# Fitting a nanobody to a putative zinc ribbon protein

The target is a putative zinc ribbon domain-containing protein from Sebaldella, and the sequence used here may be just one domain of it.

Target sequence: MAEKICQSCAMTLNEEKYHGTNNDGSKNEDYCIFCFKDGDFTYEITMNEMVDKGIDFLKRFGGLNDKNREGIREILNIMYSGLKRWIE

The site combines helices and loops. The helices supply hydrophobic residues such as F57, L58, I72, I75, L76 and M79, while the loops contribute E3, the stretch from C9 to T12, F34, G62 and G63.

The binder is a 126-residue nanobody, numbered sequentially along its chain, and it begins without a reliable pose on the target.

Starting nanobody: QVQLVESGGGLVQAGDSLRLSCAASGRTSSIFLTAWFRQAPGKEREFVAAIFSIDGSTYYADSVRGRFTISKDNAKNTVNLRMNSLKSEDTAIYYCAAALAGAWIADSFSDDGVYWGQGTQVTVSS

Modelled complex:
């Protein structure tokens, strides 16, 4: 296994402090602390909404324009569609 | 955490080439996107080029397309910017930036999830 990544947002889970928590307080092996806390997701959105958040962020970051927006959206769709949270 | 260190800047003549390097250390496996930005005196910082970690796709600002090439050296964990046919308007401080996977979630909670280097000066004299 190359790297553990959050199955919701793709954040790398290399350190214990970035792991989410189960309802008994133990380390969750699938999700990061920003997405999963006390056994539940910390926010409820669709995969399309998550992609939209990424697009909005990248606009602020300055790497997005009309020419590359659809290519970047496709990359984000591919990335998220392979994650456990979004497969079903 | 990610640390980025730029190198390769300098003073050159119009028409010359330069190669900038961005060395990444720390949680580099979290990097989703590495990009070069530049800022000339009195101007807003502008996007130059980007490379995506997932598939190696590259993107360029119109002003540099065809002249600049962004590439990744996985063995050295560096992202390079080859700058050909330099013009005086390319004079700027060049910054390397990395956006981590999940940056837009982390940005909502605490850190912005984007890391910047200190910059390297490129000066193109006529």

A script picks the substitutions, all in the nanobody, and each mutant is built on and compared with the best design so far, the incumbent. All structures and binding changes here come from computation, and none has been checked by experiment.

## What do S30R, I54M, I105F and D107R do?

The mutant is predicted to bind more weakly. It adds arginines to CDR1 and CDR3 and exchanges isoleucines in CDR2 and CDR3 for other hydrophobic residues. Neither design has a dependable pose, so contacts cannot explain the decline.

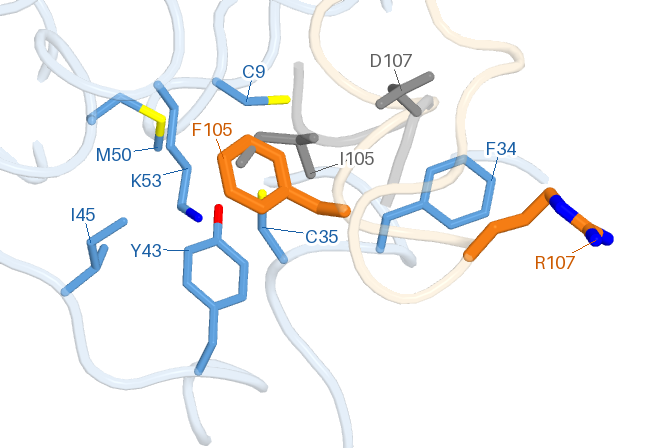
I105F and D107R near target F34, Y43, M50 and K53, with old side chains gray, new ones orange and target residues blue. In every panel, a dashed line is a polar contact in that particular model; the discussion ignores those that don't recur across predictions.

## How does S29R fare?

It comes out behind in the prediction. A long, positive side chain replaces a small polar one in CDR1, but the nanobody's placement remains uncertain.

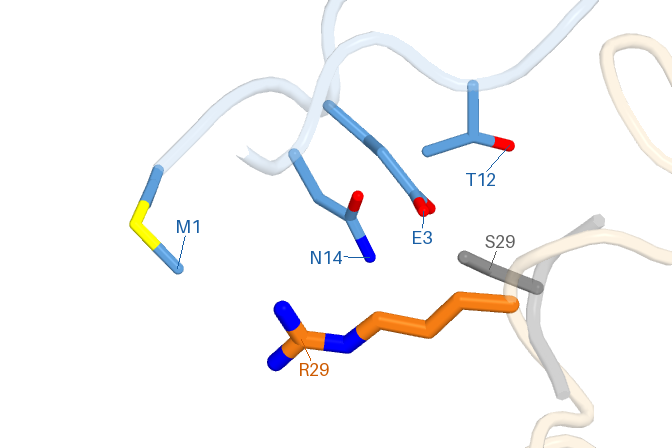
S29R with target E3, T12 and N14.

## What happens with W104F and I105L?

Together they are predicted to diminish binding. Both CDR3 positions stay hydrophobic, though the nanobody's residue 104 loses its hydrogen-bonding ring nitrogen. Without a trustworthy pose, the cause stays open.

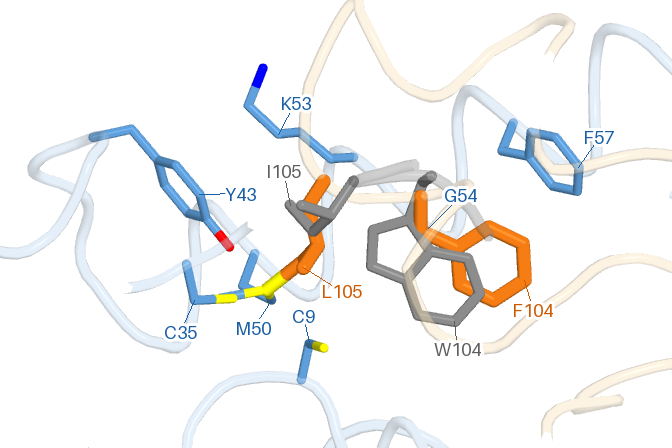
W104F and I105L with target M50, K53 and F57.

## What about W104L, I105A, S108P and F109E?

The modelled interface deteriorates. This set strips hydrophobic bulk from CDR3 and adds a proline and a negative charge, again with no reliable contacts to interpret.

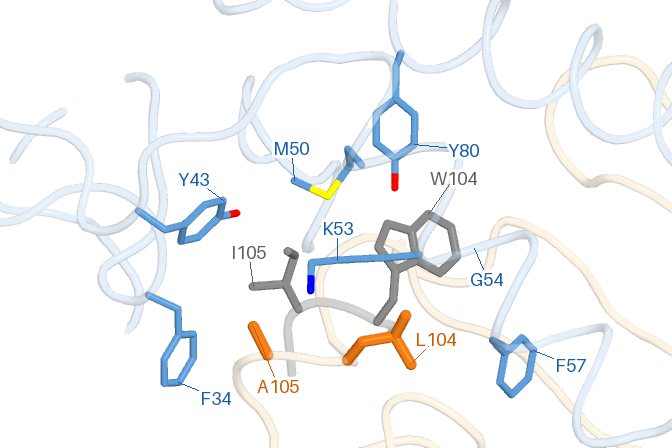
W104L and I105A with target F34, M50, F57 and Y80.

## Where do G102E and A103D lead?

The prediction is for weaker binding. Two tiny CDR3 residues become acidic, and the pose is still unresolved, so the starting design remains the incumbent.

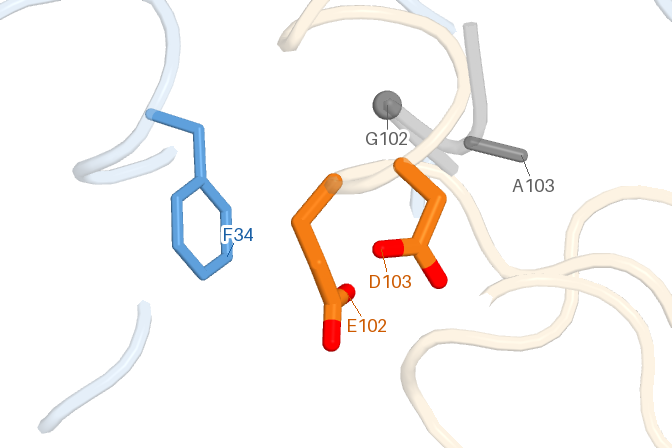
G102E and A103D near target F34, with the old binder laid onto the new pose.

## What does L33R do?

It is predicted to bind far more tightly, and the nanobody now has a well-defined pose. In CDR1, R33 lies against the target's L58 and hydrogen bonds to the backbone of its G62.

Arginine plausibly suits this spot because its hydrocarbon stem can cover a leucine while its tip reaches a backbone carbonyl, which leucine's side chain cannot hydrogen bond to. This mutant becomes the incumbent.

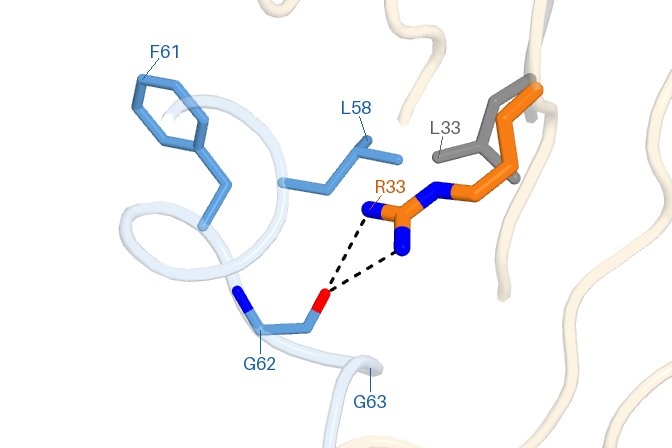
L33R with target L58, F61, G62 and G63.

## How do R33H and F52W fare?

The pair comes out far behind in the prediction, and the pose is no longer credible. Histidine may be too short to copy R33's bond to the target's G62. In CDR2, tryptophan may crowd the place where F52 rests on the target's I72 and I75. Either could be responsible.

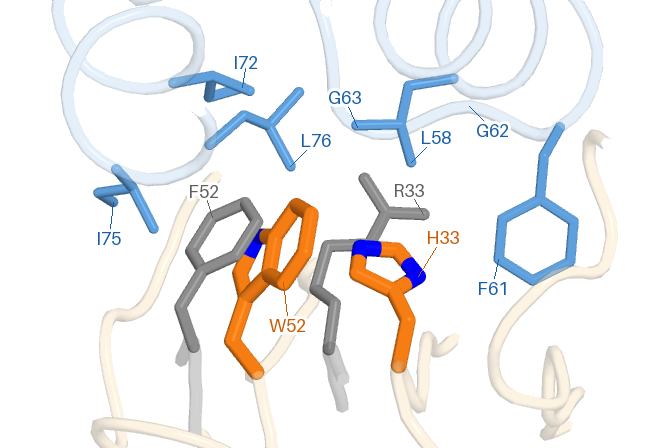
R33H and F52W with target L58, G62, I72 and I75.

## What comes of F32L, A106W, F109Y and D112E?

Predicted binding is about the same, so the incumbent stays. In CDR3, W106 extends alanine's contact with the target's F34 to M11, Y18 and C32. The nanobody's Y109 shifts from target M11 to F34, and E112 gains a hydrogen bond to target Y18.

In CDR1, however, L32 only grazes the target's I75, L76 and M79, which phenylalanine covers, and R33 slips off the target's L58. Gains and losses may cancel.

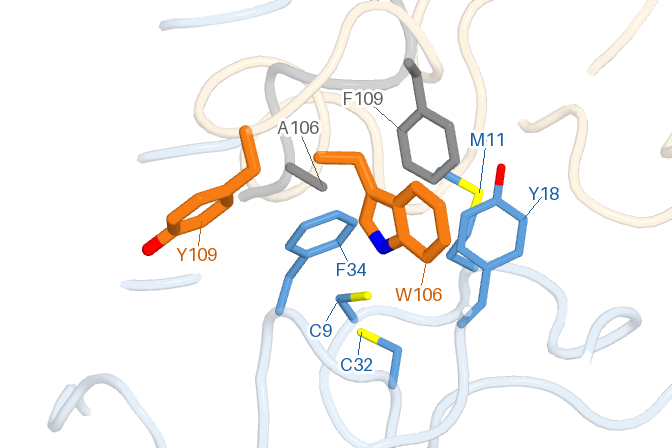
A106W and F109Y with target M11, Y18, C32 and F34.

## What do I105W and D112M change?

The prediction is essentially level, and neither CDR3 substitution is kept. W105 holds isoleucine's contacts with the target's Y43 and M50 but trades C9 for K53. M112 settles against the target's Y18, while the nanobody's R27 leaves that residue. The larger side chains seem to rearrange contacts without a net benefit.

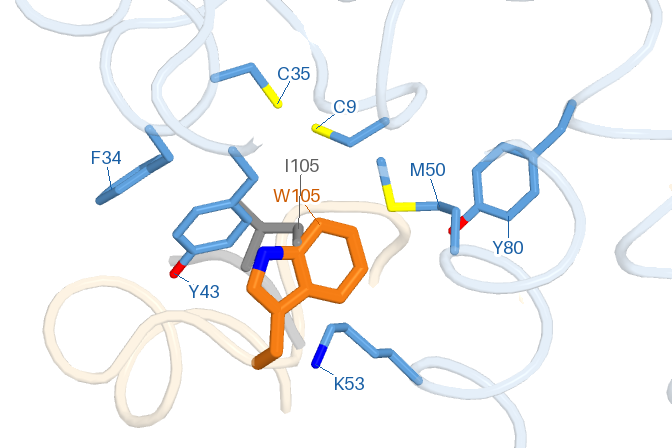
I105W with target C9, Y43, M50 and K53.

## What happens with I54Y and A106T?

The modelled interface deteriorates. In CDR2, Y54 adds the target's I75 to isoleucine's partners, I78 and M79. In CDR3, T106 touches the target's F34 just as alanine does.

The nanobody's W104 loses the target's M79, and both new residues bring hydroxyls to hydrophobic surfaces, but the contacts do not clearly explain the decline.

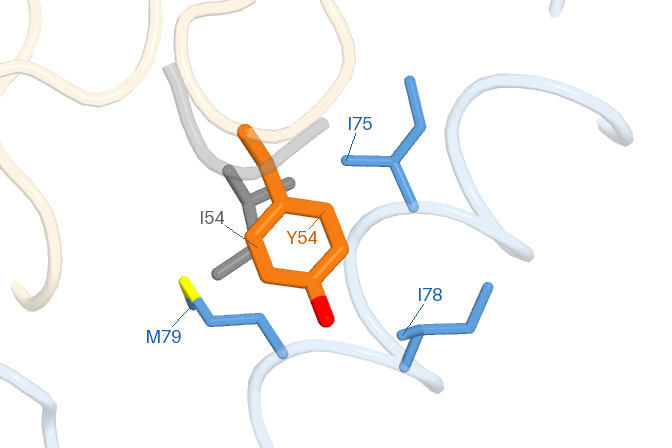
I54Y with target I75, I78 and M79.

## Where do S29K, S30N, A101P and F109M lead?

This mutant is predicted to bind more tightly, and all four substitutions carry forward. In CDR1, N30 keeps a hydrogen bond to the target's T12 and adds one to the backbone of A10. In CDR3, P101 touches the target's M79 as well as A10, and the nanobody's R27 moves from target Y18 to E3 and N14.

There are losses too. K29 gives up serine's hydrogen bonds to the target's E3 and T12, and M109 drops phenylalanine's contact with target M11. This mutant alone cannot show which substitution deserves the credit.

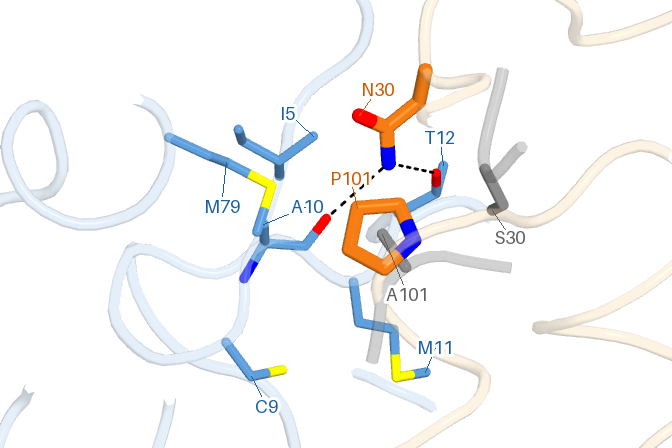
A101P and S30N with target A10, T12 and M79.

## What about I54F, S57H, Y59R and W104L?

They are predicted to diminish binding sharply, leaving no dependable pose. In the incumbent's CDR2, I54 covers the target's I75, I78 and M79, S57 brushes I75, and Y59 lies on N68 and I72.

In CDR3, W104 rests on the target's K53, G54, F57 and L76 and hydrogen bonds to its Y80. Leucine lacks both the broad ring and the donor, making it a suspect, though the CDR2 changes could matter as much.

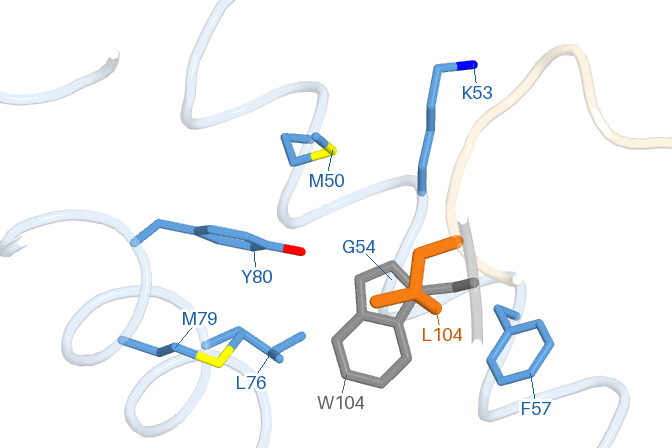
W104L with target K53, G54, F57, L76 and Y80.

## How do R27F and F32Y fare?

This CDR1 pair is predicted to bind much more weakly, and its placement becomes uncertain. Phenylalanine cannot form R27's salt bridge with the target's E3. Tyrosine adds a hydroxyl where F32 meets the target's greasy I75, L76 and M79, and burying an unpaired polar group is generally costly. The two effects cannot be separated here.

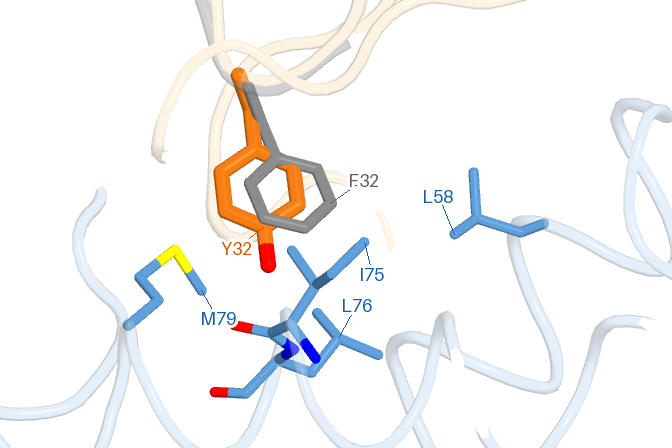
F32Y with target L58, I75, L76 and M79, the mutant laid onto the earlier design's pose.

## What does P101A do?

This reversion in CDR3 comes out behind in the prediction. Alanine keeps the target's A10 but loses M79, and the nanobody's R27 shifts from target E3 and N14 to the backbone of T12. Proline therefore appears to contribute in its own right, perhaps by bridging two parts of the target and stiffening the loop.

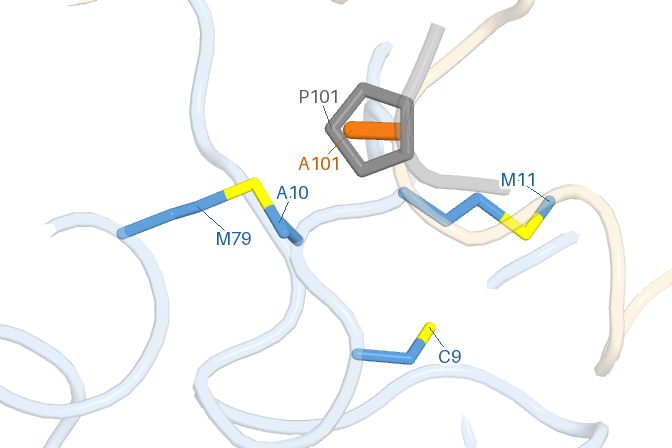
P101A with target A10 and M79.

## What happens with R27K?

Binding is predicted to weaken. In CDR1, R27 lies against the target's E3 and N14 and forms a salt bridge with E3, whereas K27 finds no lasting partner. Both are positive, so arginine's reach and flat, multi-donor tip probably matter beyond charge.

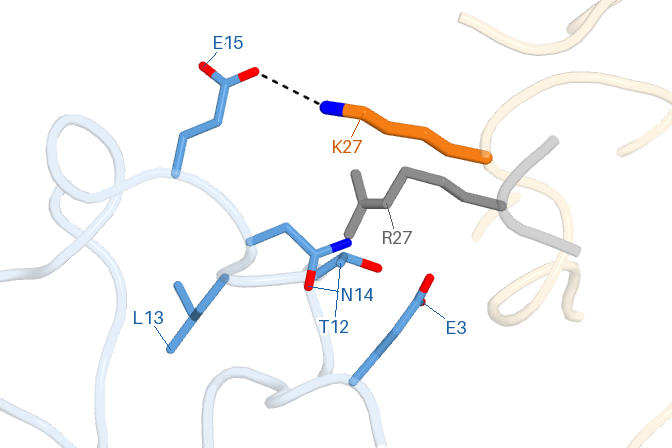
R27K with target E3, T12 and N14.

## What comes of N30M and I105V?

The modelled interface deteriorates. In CDR1, M30 touches the target's I5 and T12 but forfeits asparagine's hydrogen bonds to A10 and T12. In CDR3, V105 keeps the target's C9 and M50 and adds Y43. The lost bonds look the likelier cause, although neither substitution is tested alone.

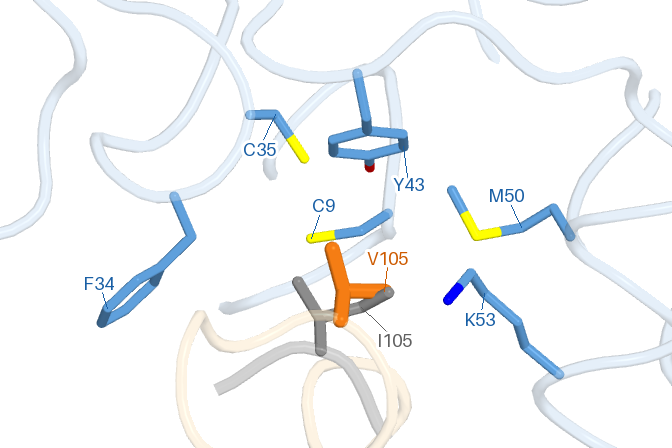
I105V with target C9, Y43 and M50.

## Where do S108G and S110A lead?

They are predicted to boost binding, and both carry forward. Neither CDR3 serine has a stable target contact, nor does G108, but A110 settles against the target's M11 and Y18. The nanobody's N30 also picks up target I5.

Alanine's methyl group suits that hydrophobic patch, and glycine may let the loop bend toward it, though their shares are unknown.

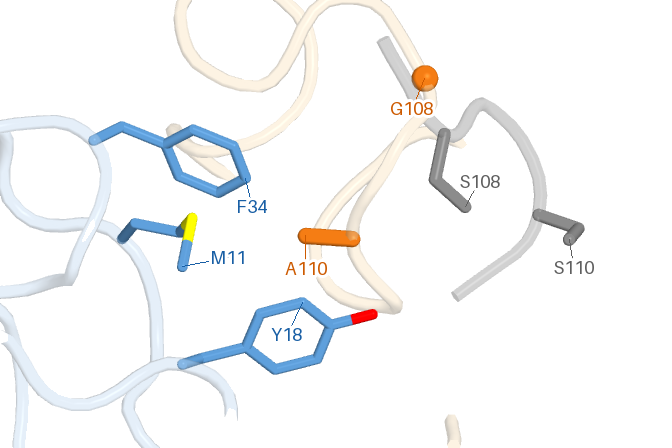
S108G and S110A with target M11, Y18 and F34, the old binder laid onto the new pose.

## The best design

That last mutant is the best overall, with a confidently modelled interface and far tighter predicted binding than the start. It carries S29K, S30N, L33R, A101P, S108G, F109M and S110A.

Final nanobody: QVQLVESGGGLVQAGDSLRLSCAASGRTKNIFRTAWFRQAPGKEREFVAAIFSIDGSTYYADSVRGRFTISKDNAKNTVNLRMNSLKSEDTAIYYCAAALPGAWIADGMADDGVYWGQGTQVTVSS

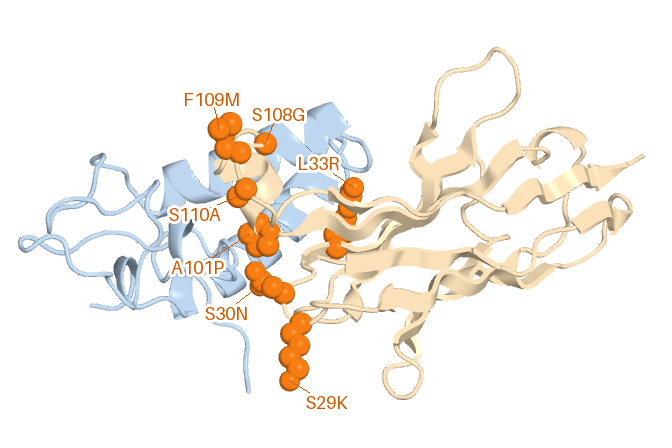
The final complex, with the target pale blue, the nanobody pale orange and side chains that differ from the start as orange spheres.

## What this target wants

The predictions favor a broad hydrophobic contact with well-placed polar anchors. Single substitutions support three nanobody residues: R33 against target L58 and G62, R27 paired with target E3, and P101 spanning target A10 and M79.

Less direct evidence favors the nanobody's F32, F52, I54 and Y59 over the target's I72 to M79 stretch, and W104 between target F57 and Y80. The models also favor a hydrogen-bonding N30 facing target A10 and T12, and a small nonpolar A110 against target M11 and Y18.

The predictions argue against lysine at nanobody position 27, leucine at 33 and alanine at 101. More tentatively, they discourage shrinking W104, removing N30's hydrogen bonds or adding hydroxyls against hydrophobic patches. Mutants with tryptophan at 105 or 106 show no net predicted gain, so bulk alone seems to offer little.